A phenylalanine on a helix, with glutamates and lysines nearby, is the landmark of this site on the target, an HpcH/HpaI aldolase from Alphaproteobacteria. The binder is a 116-residue nanobody.

Target sequence: MSTFNKREEGFENKFAHDEELRFKANARRNKLLGLWAAEKLGLSGDKAEDYAKEVVRADFEEPGHEDVFRKIRGDFDAAGVDQSDHQIRRTMDELLQTAVQQIQTGG

Starting nanobody: EVQLVESGGGLVQPGRSLTLSCAASGFTISGVQMGWYRQAPGKQRELVAAIAGRSTLYADSVKGRFTISRDNAKNSIYLQMNSLRPEDTALYYCAAYFYDENEEYWGQGTQVTVSS

Predicted starting complex, target first:
Amino acid sequence: MSTFNKREEGFENKFAHDEELRFKANARRNKLLGLWAAEKLGLSGDKAEDYAKEVVRADFEEPGHEDVFRKIRGDFDAAGVDQSDHQIRRTMDELLQTAVQQIQTGG
Amino acid sequence: EVQLVESGGGLVQPGRSLTLSCAASGFTISGVQMGWYRQAPGKQRELVAAIAGRSTLYADSVKGRFTISRDNAKNSIYLQMNSLRPEDTALYYCAAYFYDENEEYWGQGTQVTVSS
């Protein structure tokens, strides 16, 4: 088993045992995801921050987590951004890990 | 200035109900994760319930008995506590988590005591 696989397994087990941390991490993940998507859309500065707020708001206003994916997918399609569904979903997962770490370290 | 003021605590008999309130000032709660935590003497503080947007989370020990709610017009959250048990005795805190700054703010707490 590679070191990467051990880290993923450990992260998944910790996340499964710490529902509070996961709940807190969703909003930060959506902020990070929005900034990532804004970069792909050619947005910067205040426009990138505004876009990230829209991504967070999308998850707040609708039940389910697919609303965030659908917003990113739609915006990428409209702008001609060449990111596959798999690439978007992988980034969502990676940024959740990042958000959890930021909450745990205060940063 | 961010402030959270809890109220509604008190002494109640087992099996009874109580409603806690948390009034927020200095920010609008609609875009913020809000929660209730509790700390019994000699115990670590634990999450009771949280609300963010349309999503809620409850500790296993309170599921089916406690309900968190939000009133945006009053800028307040509530905790309806039904079927209270002696083990629910604790100091109950309101908390606000600001995801953008990764910062958390706490109230002073309101005491709930459940005894026969």

Numbering runs sequentially along each chain rather than following an antibody scheme. The binder's CDR1 and CDR2 loops gather around that landmark, target Phe23, while CDR3 meets target Lys24, Arg28 and Lys31. Every structure and outcome here is computed, not measured.

## Gly53Ile

True or false: compared with the starting design, Gly53Ile changes binding very little? False; predicted binding deteriorates sharply. The CDR2 glycine only grazes target Phe60. Isoleucine finds no lasting contact, and neighbouring binder Arg54 loses its backbone hydrogen bond with Phe60. The loop may need glycine's small size or flexibility.

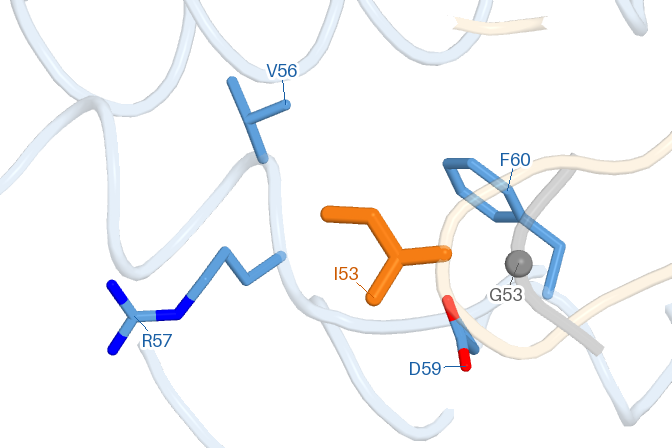
Gly53Ile, with the old residue gray, the new one orange, and target residues including Asp59 and Phe60 blue. In every panel, a dashed line is a polar contact in that particular model; the text follows the consensus of the predictions, so the two can differ.

## Asn102Thr

If Asn102Thr goes into the binder, is the complex more or less stable? Much less stable, by prediction. The CDR3 asparagine rests against target Arg28 and hydrogen-bonds to the backbone of target Gln102. With threonine, no reliable binding arrangement emerges, perhaps because its short, branched side chain cannot replace the amide.

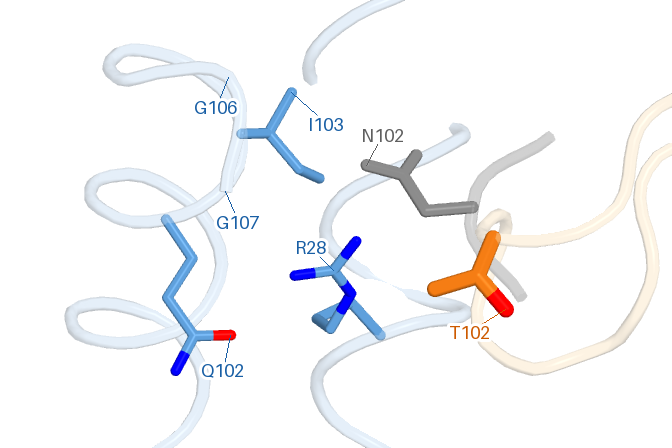
Asn102Thr beside target Arg28, Gln102 and Ile103.

## Gln33Arg

Which direction does binding move with Gln33Arg? Steeply downward, in the prediction. The CDR1 glutamine lies against target Phe23 and Lys24, whereas the arginine candidate cannot be placed with confidence. A long, positive side chain may be unwelcome beside that lysine.

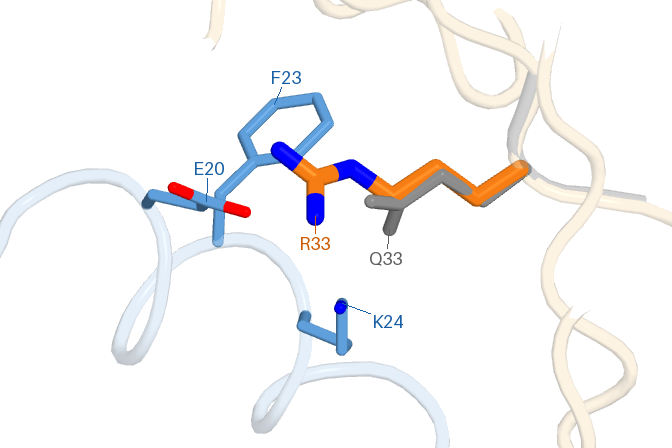
Gln33Arg laid onto the earlier design's pose, near target Glu20, Phe23 and Lys24.

## Gly31Phe, Tyr99Trp, Asn102Thr

How does binding shift if the binder takes on Gly31Phe, Tyr99Trp and Asn102Thr? It is expected to weaken greatly. Originally, binder Gly31 brushes target Phe60, and binder Tyr99 nestles among target Ala27, Arg28, Lys31 and Val56. The new arrangement is too uncertain to read. Asn102Thr is very damaging alone, so the two larger rings cannot be judged.

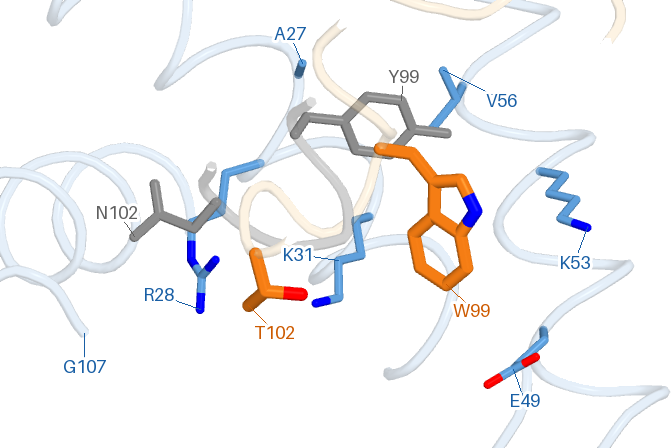
Tyr99Trp and Asn102Thr with target Ala27, Arg28, Lys31 and Val56.

## Ala50Phe, Tyr99Glu, Asp100Glu

What do Ala50Phe, Tyr99Glu and Asp100Glu do to recognition of the target? Predicted recognition suffers badly. Binder Phe50 reaches target Lys24 as well as Phe23, but binder Glu99 gives up the tyrosine's packing against target Arg28, Lys31 and Val56. Binder Glu100 keeps the salt bridge to Lys31 while losing a backbone hydrogen bond to Arg28. Thinner CDR3 packing is a plausible cause, though no mutation is isolated.

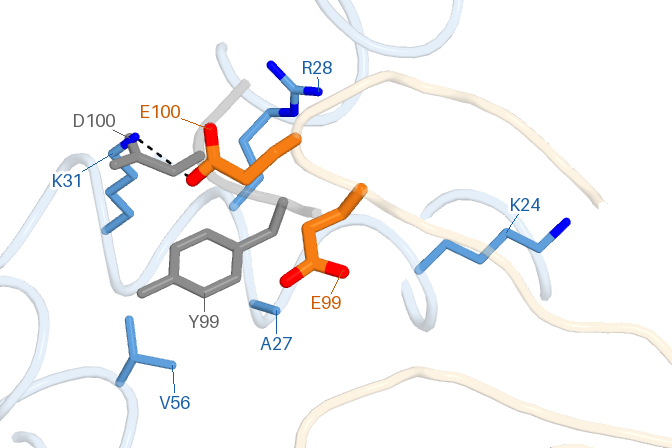
Tyr99Glu and Asp100Glu facing target Ala27, Arg28, Lys31 and Val56.

## Arg54Ser

True or false: against the best design so far, still the starting one, Arg54Ser changes binding very little? True, as computed, and arginine stays. Serine trades contact with target Glu61 for Pro63 but preserves the hydrogen bond with target Phe60. That bond joins two backbones, which may explain the tolerance.

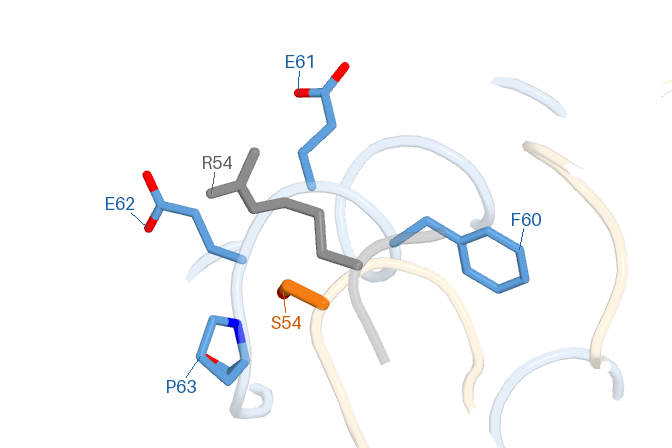
Arg54Ser alongside target Phe60, Glu61 and Pro63.

## Thr56Tyr

With Thr56Tyr in the binder, is the complex more or less stable? It is modelled as about equally stable, and the mutation is not kept. Both residues merely skim target Phe23, so the added ring appears to find nothing useful.

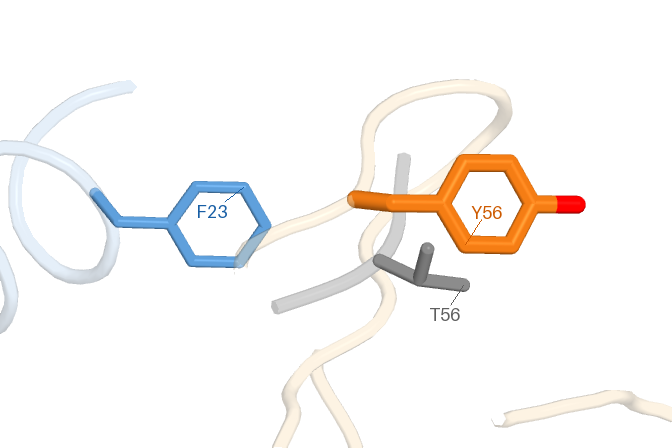
Thr56Tyr with target Phe23.

## Gln33Val

Which way does binding move with Gln33Val? Upward, by prediction, making this the best design so far. Valine gives up glutamine's contact with target Lys24 but stays against Phe23, and binder Ala52 now reaches target Phe60. A compact, nonpolar side chain probably suits the aromatic surface better than the longer, polar glutamine or arginine.

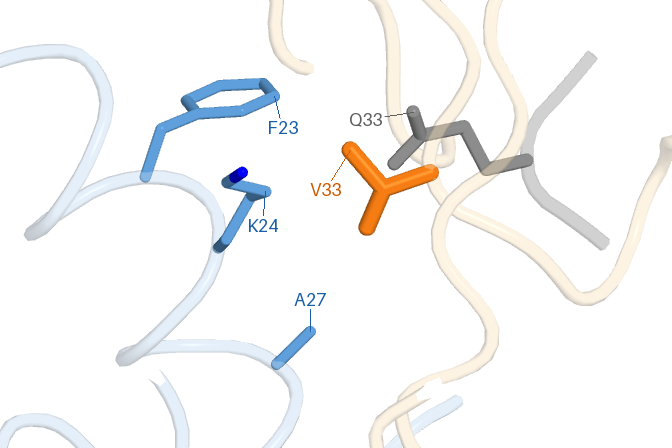
Gln33Val near target Phe23, Lys24 and Ala27.

## Glu103Tyr

How does binding shift if the binder adopts Glu103Tyr? It is not expected to shift, and glutamate remains. Neither residue holds a steady contact with the target. Elsewhere, binder Tyr37 gains a hydrogen bond to target Lys24, without evident benefit.

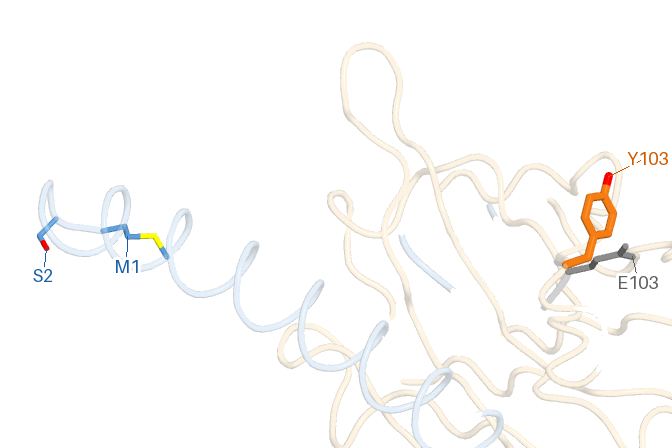
Glu103Tyr with target Met1 and Ser2.

## Ser55Arg

How does Ser55Arg affect the binder's recognition of the target? Predicted recognition improves, and the mutation joins Gln33Val in the best design so far. Like serine, arginine touches target Phe23, but it adds a salt bridge with target Asp59 and hydrogen bonds to the backbone of Asp59 and Gly64. Its long reach and positive tip seem well matched to this cluster of oxygens.

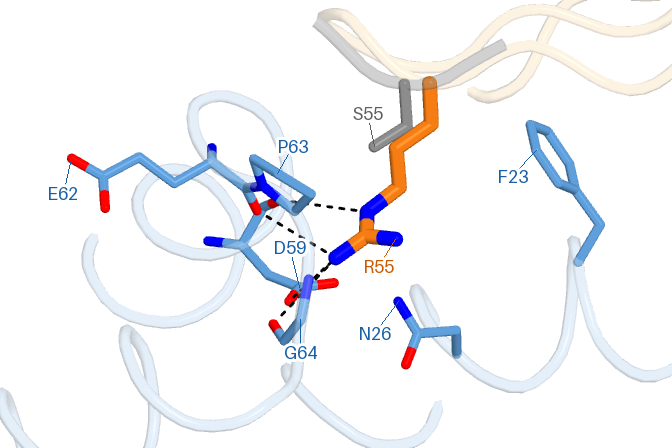
Ser55Arg among target Phe23, Asp59, Glu62, Pro63 and Gly64.

## Val32Asn, Phe98Leu, Tyr99Leu

True or false: together, Val32Asn, Phe98Leu and Tyr99Leu change binding very little? False; computed binding improves, and all three are carried forward. Binder position 32 still only grazes target Phe60, and position 98 still lacks a steady contact. Leu99 keeps the tyrosine's packing against target Ala27 and Val56 and its backbone hydrogen bond to Arg28, but no longer leans on Arg28 or Lys31.

Elsewhere, binder Tyr97 settles against Arg28 and binder Tyr37 hydrogen-bonds to target Lys24, while binder Asp100 loses backbone hydrogen bonds. Leucine may fit the nonpolar patch neatly, but the credit belongs to the set.

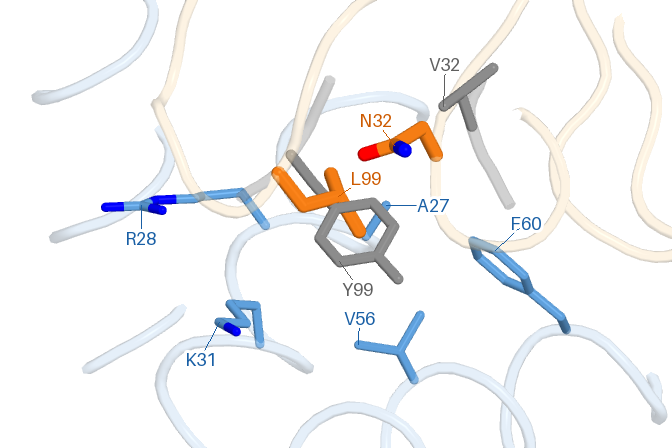
Tyr99Leu and Val32Asn with target Ala27, Arg28, Val56 and Phe60.

## Arg54Asp

If Arg54Asp enters the binder, is the complex more or less stable? Less stable, the prediction says, so arginine stays. Aspartate touches target Phe60 but loses the backbone hydrogen bond to it and the contact with target Glu61. Binder Ala52 also parts from Phe60. Since serine is tolerated in the starting design, the trouble may be a negative charge beside the target's acidic stretch.

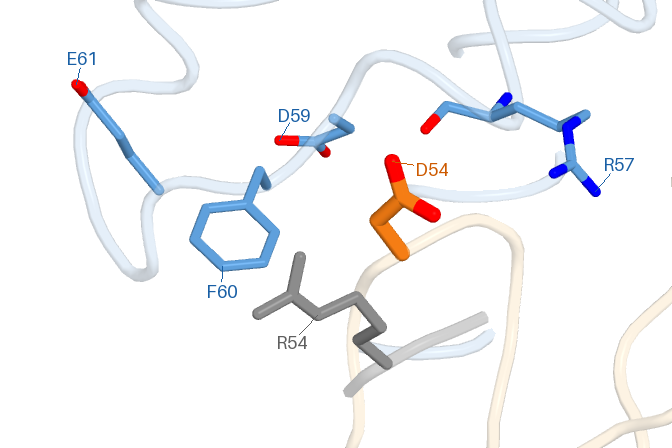
Arg54Asp beside target Asp59, Phe60 and Glu61.

## Ile51Leu

In which direction does Ile51Leu move binding? Neither; predicted binding stays flat, and the candidate is set aside. Both isomers hardly reach target Phe23, so moving the branch probably changes little at the interface.

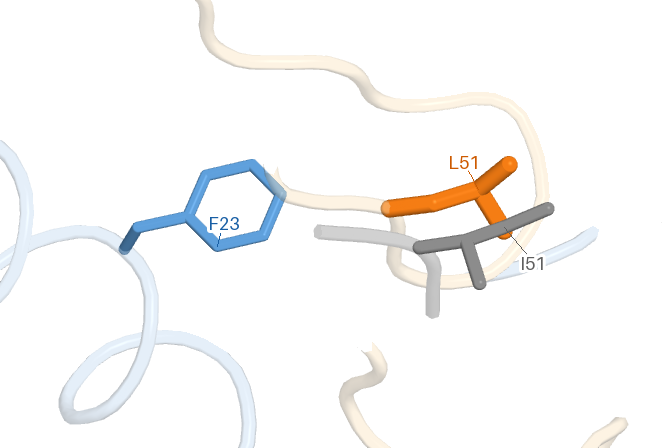
Ile51Leu with target Phe23.

## Thr56Lys, Leu99Tyr, Glu104Val

How does binding shift with Thr56Lys, Leu99Tyr and Glu104Val? It is predicted to weaken severely, and none is kept. The binder sits differently: its Lys56 loses threonine's faint touch on target Phe23, and its Tyr99 leaves target Ala27 to lie among target Lys31, Glu49, Ala52, Lys53 and Val56. Binder Val104 rests against target Phe23 and Lys24 but cannot form glutamate's salt bridge to the lysine. That loss may contribute, though the three effects cannot be separated.

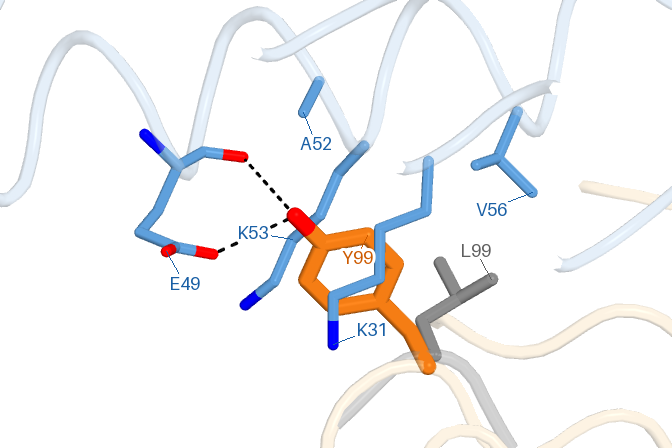
Leu99Tyr, with the old binder laid onto the new pose, near target Lys31, Glu49, Lys53 and Val56.

## Glu104Tyr

What is the effect of Glu104Tyr on recognition? Modelled recognition suffers greatly, so glutamate stays. Tyrosine touches and hydrogen-bonds to target Lys24, but the salt bridge is gone. Binder Tyr37 also loses its bond to that lysine, and the backbone bond of binder Arg54 slips from target Phe60 to Asp59. The charge pair probably helps hold the whole binder in register.

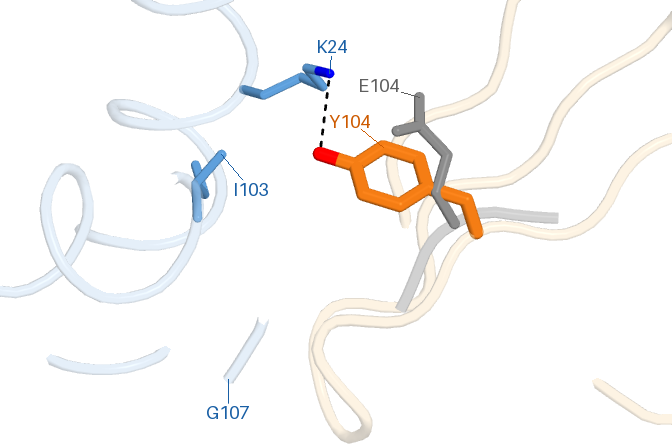
Glu104Tyr near target Lys24, Ile103 and Gly107.

## Ile51Val

True or false: compared with the best design so far, Ile51Val changes binding very little? True, by prediction, and isoleucine is retained. Valine is just as marginal a neighbour of target Phe23, so trimming a carbon apparently costs little.

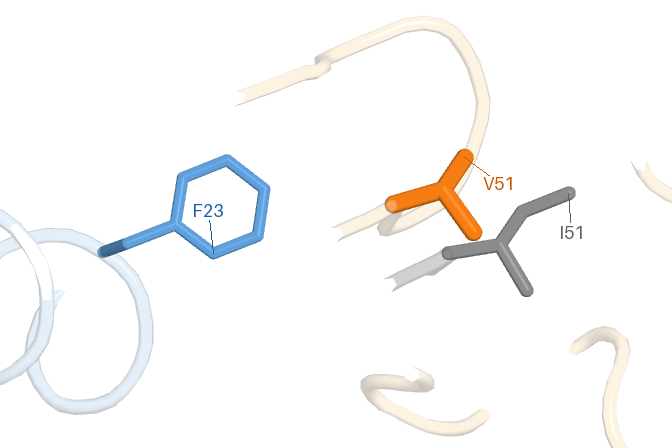
Ile51Val with target Phe23.

## What the target wants

The best design overall carries Val32Asn, Gln33Val, Ser55Arg, Phe98Leu and Tyr99Leu. It is predicted to bind far better than the starting nanobody, with a confidently modelled interface.

Its sequence: EVQLVESGGGLVQPGRSLTLSCAASGFTISGNVMGWYRQAPGKQRELVAAIAGRRTLYADSVKGRFTISRDNAKNSIYLQMNSLRPEDTALYYCAAYLLDENEEYWGQGTQVTVSS

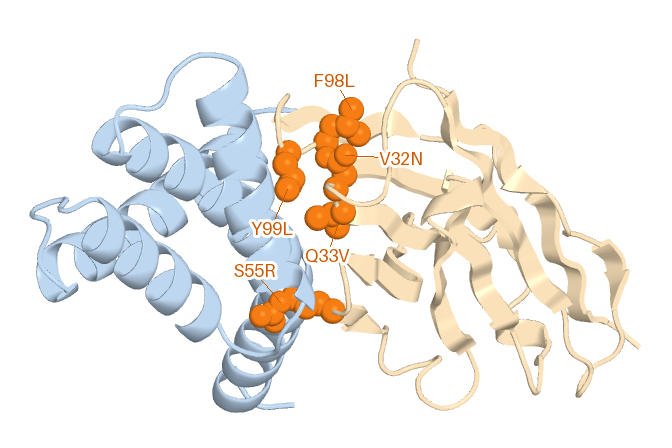
The whole final complex, with the target pale blue, the binder pale orange, and side chains that differ from the start as orange spheres.

The predictions favor compact, nonpolar side chains around target Phe23, supplied by binder Val33, Ala50, Ala52 and Leu57. Beside the target's acidic stretch, they favor arginine at binder position 55, glycine at 53, and a backbone hydrogen bond from 54 to target Phe60. Framework Tyr37 links target Glu20 and Lys24.

In CDR3, they favor negative charges at 104 and 100 facing target Lys24 and Lys31, asparagine at 102 for the target backbone, and hydrophobic packing from Tyr97 and Leu99. Of these, only positions 102 and 104 are tested alone.

The single mutations at binder positions 51, 56 and 103 make little computed difference. The changes the predictions warn against are arginine at 33, bulk at 53, aspartate at 54, threonine at 102 and loss of the negative charge at 104.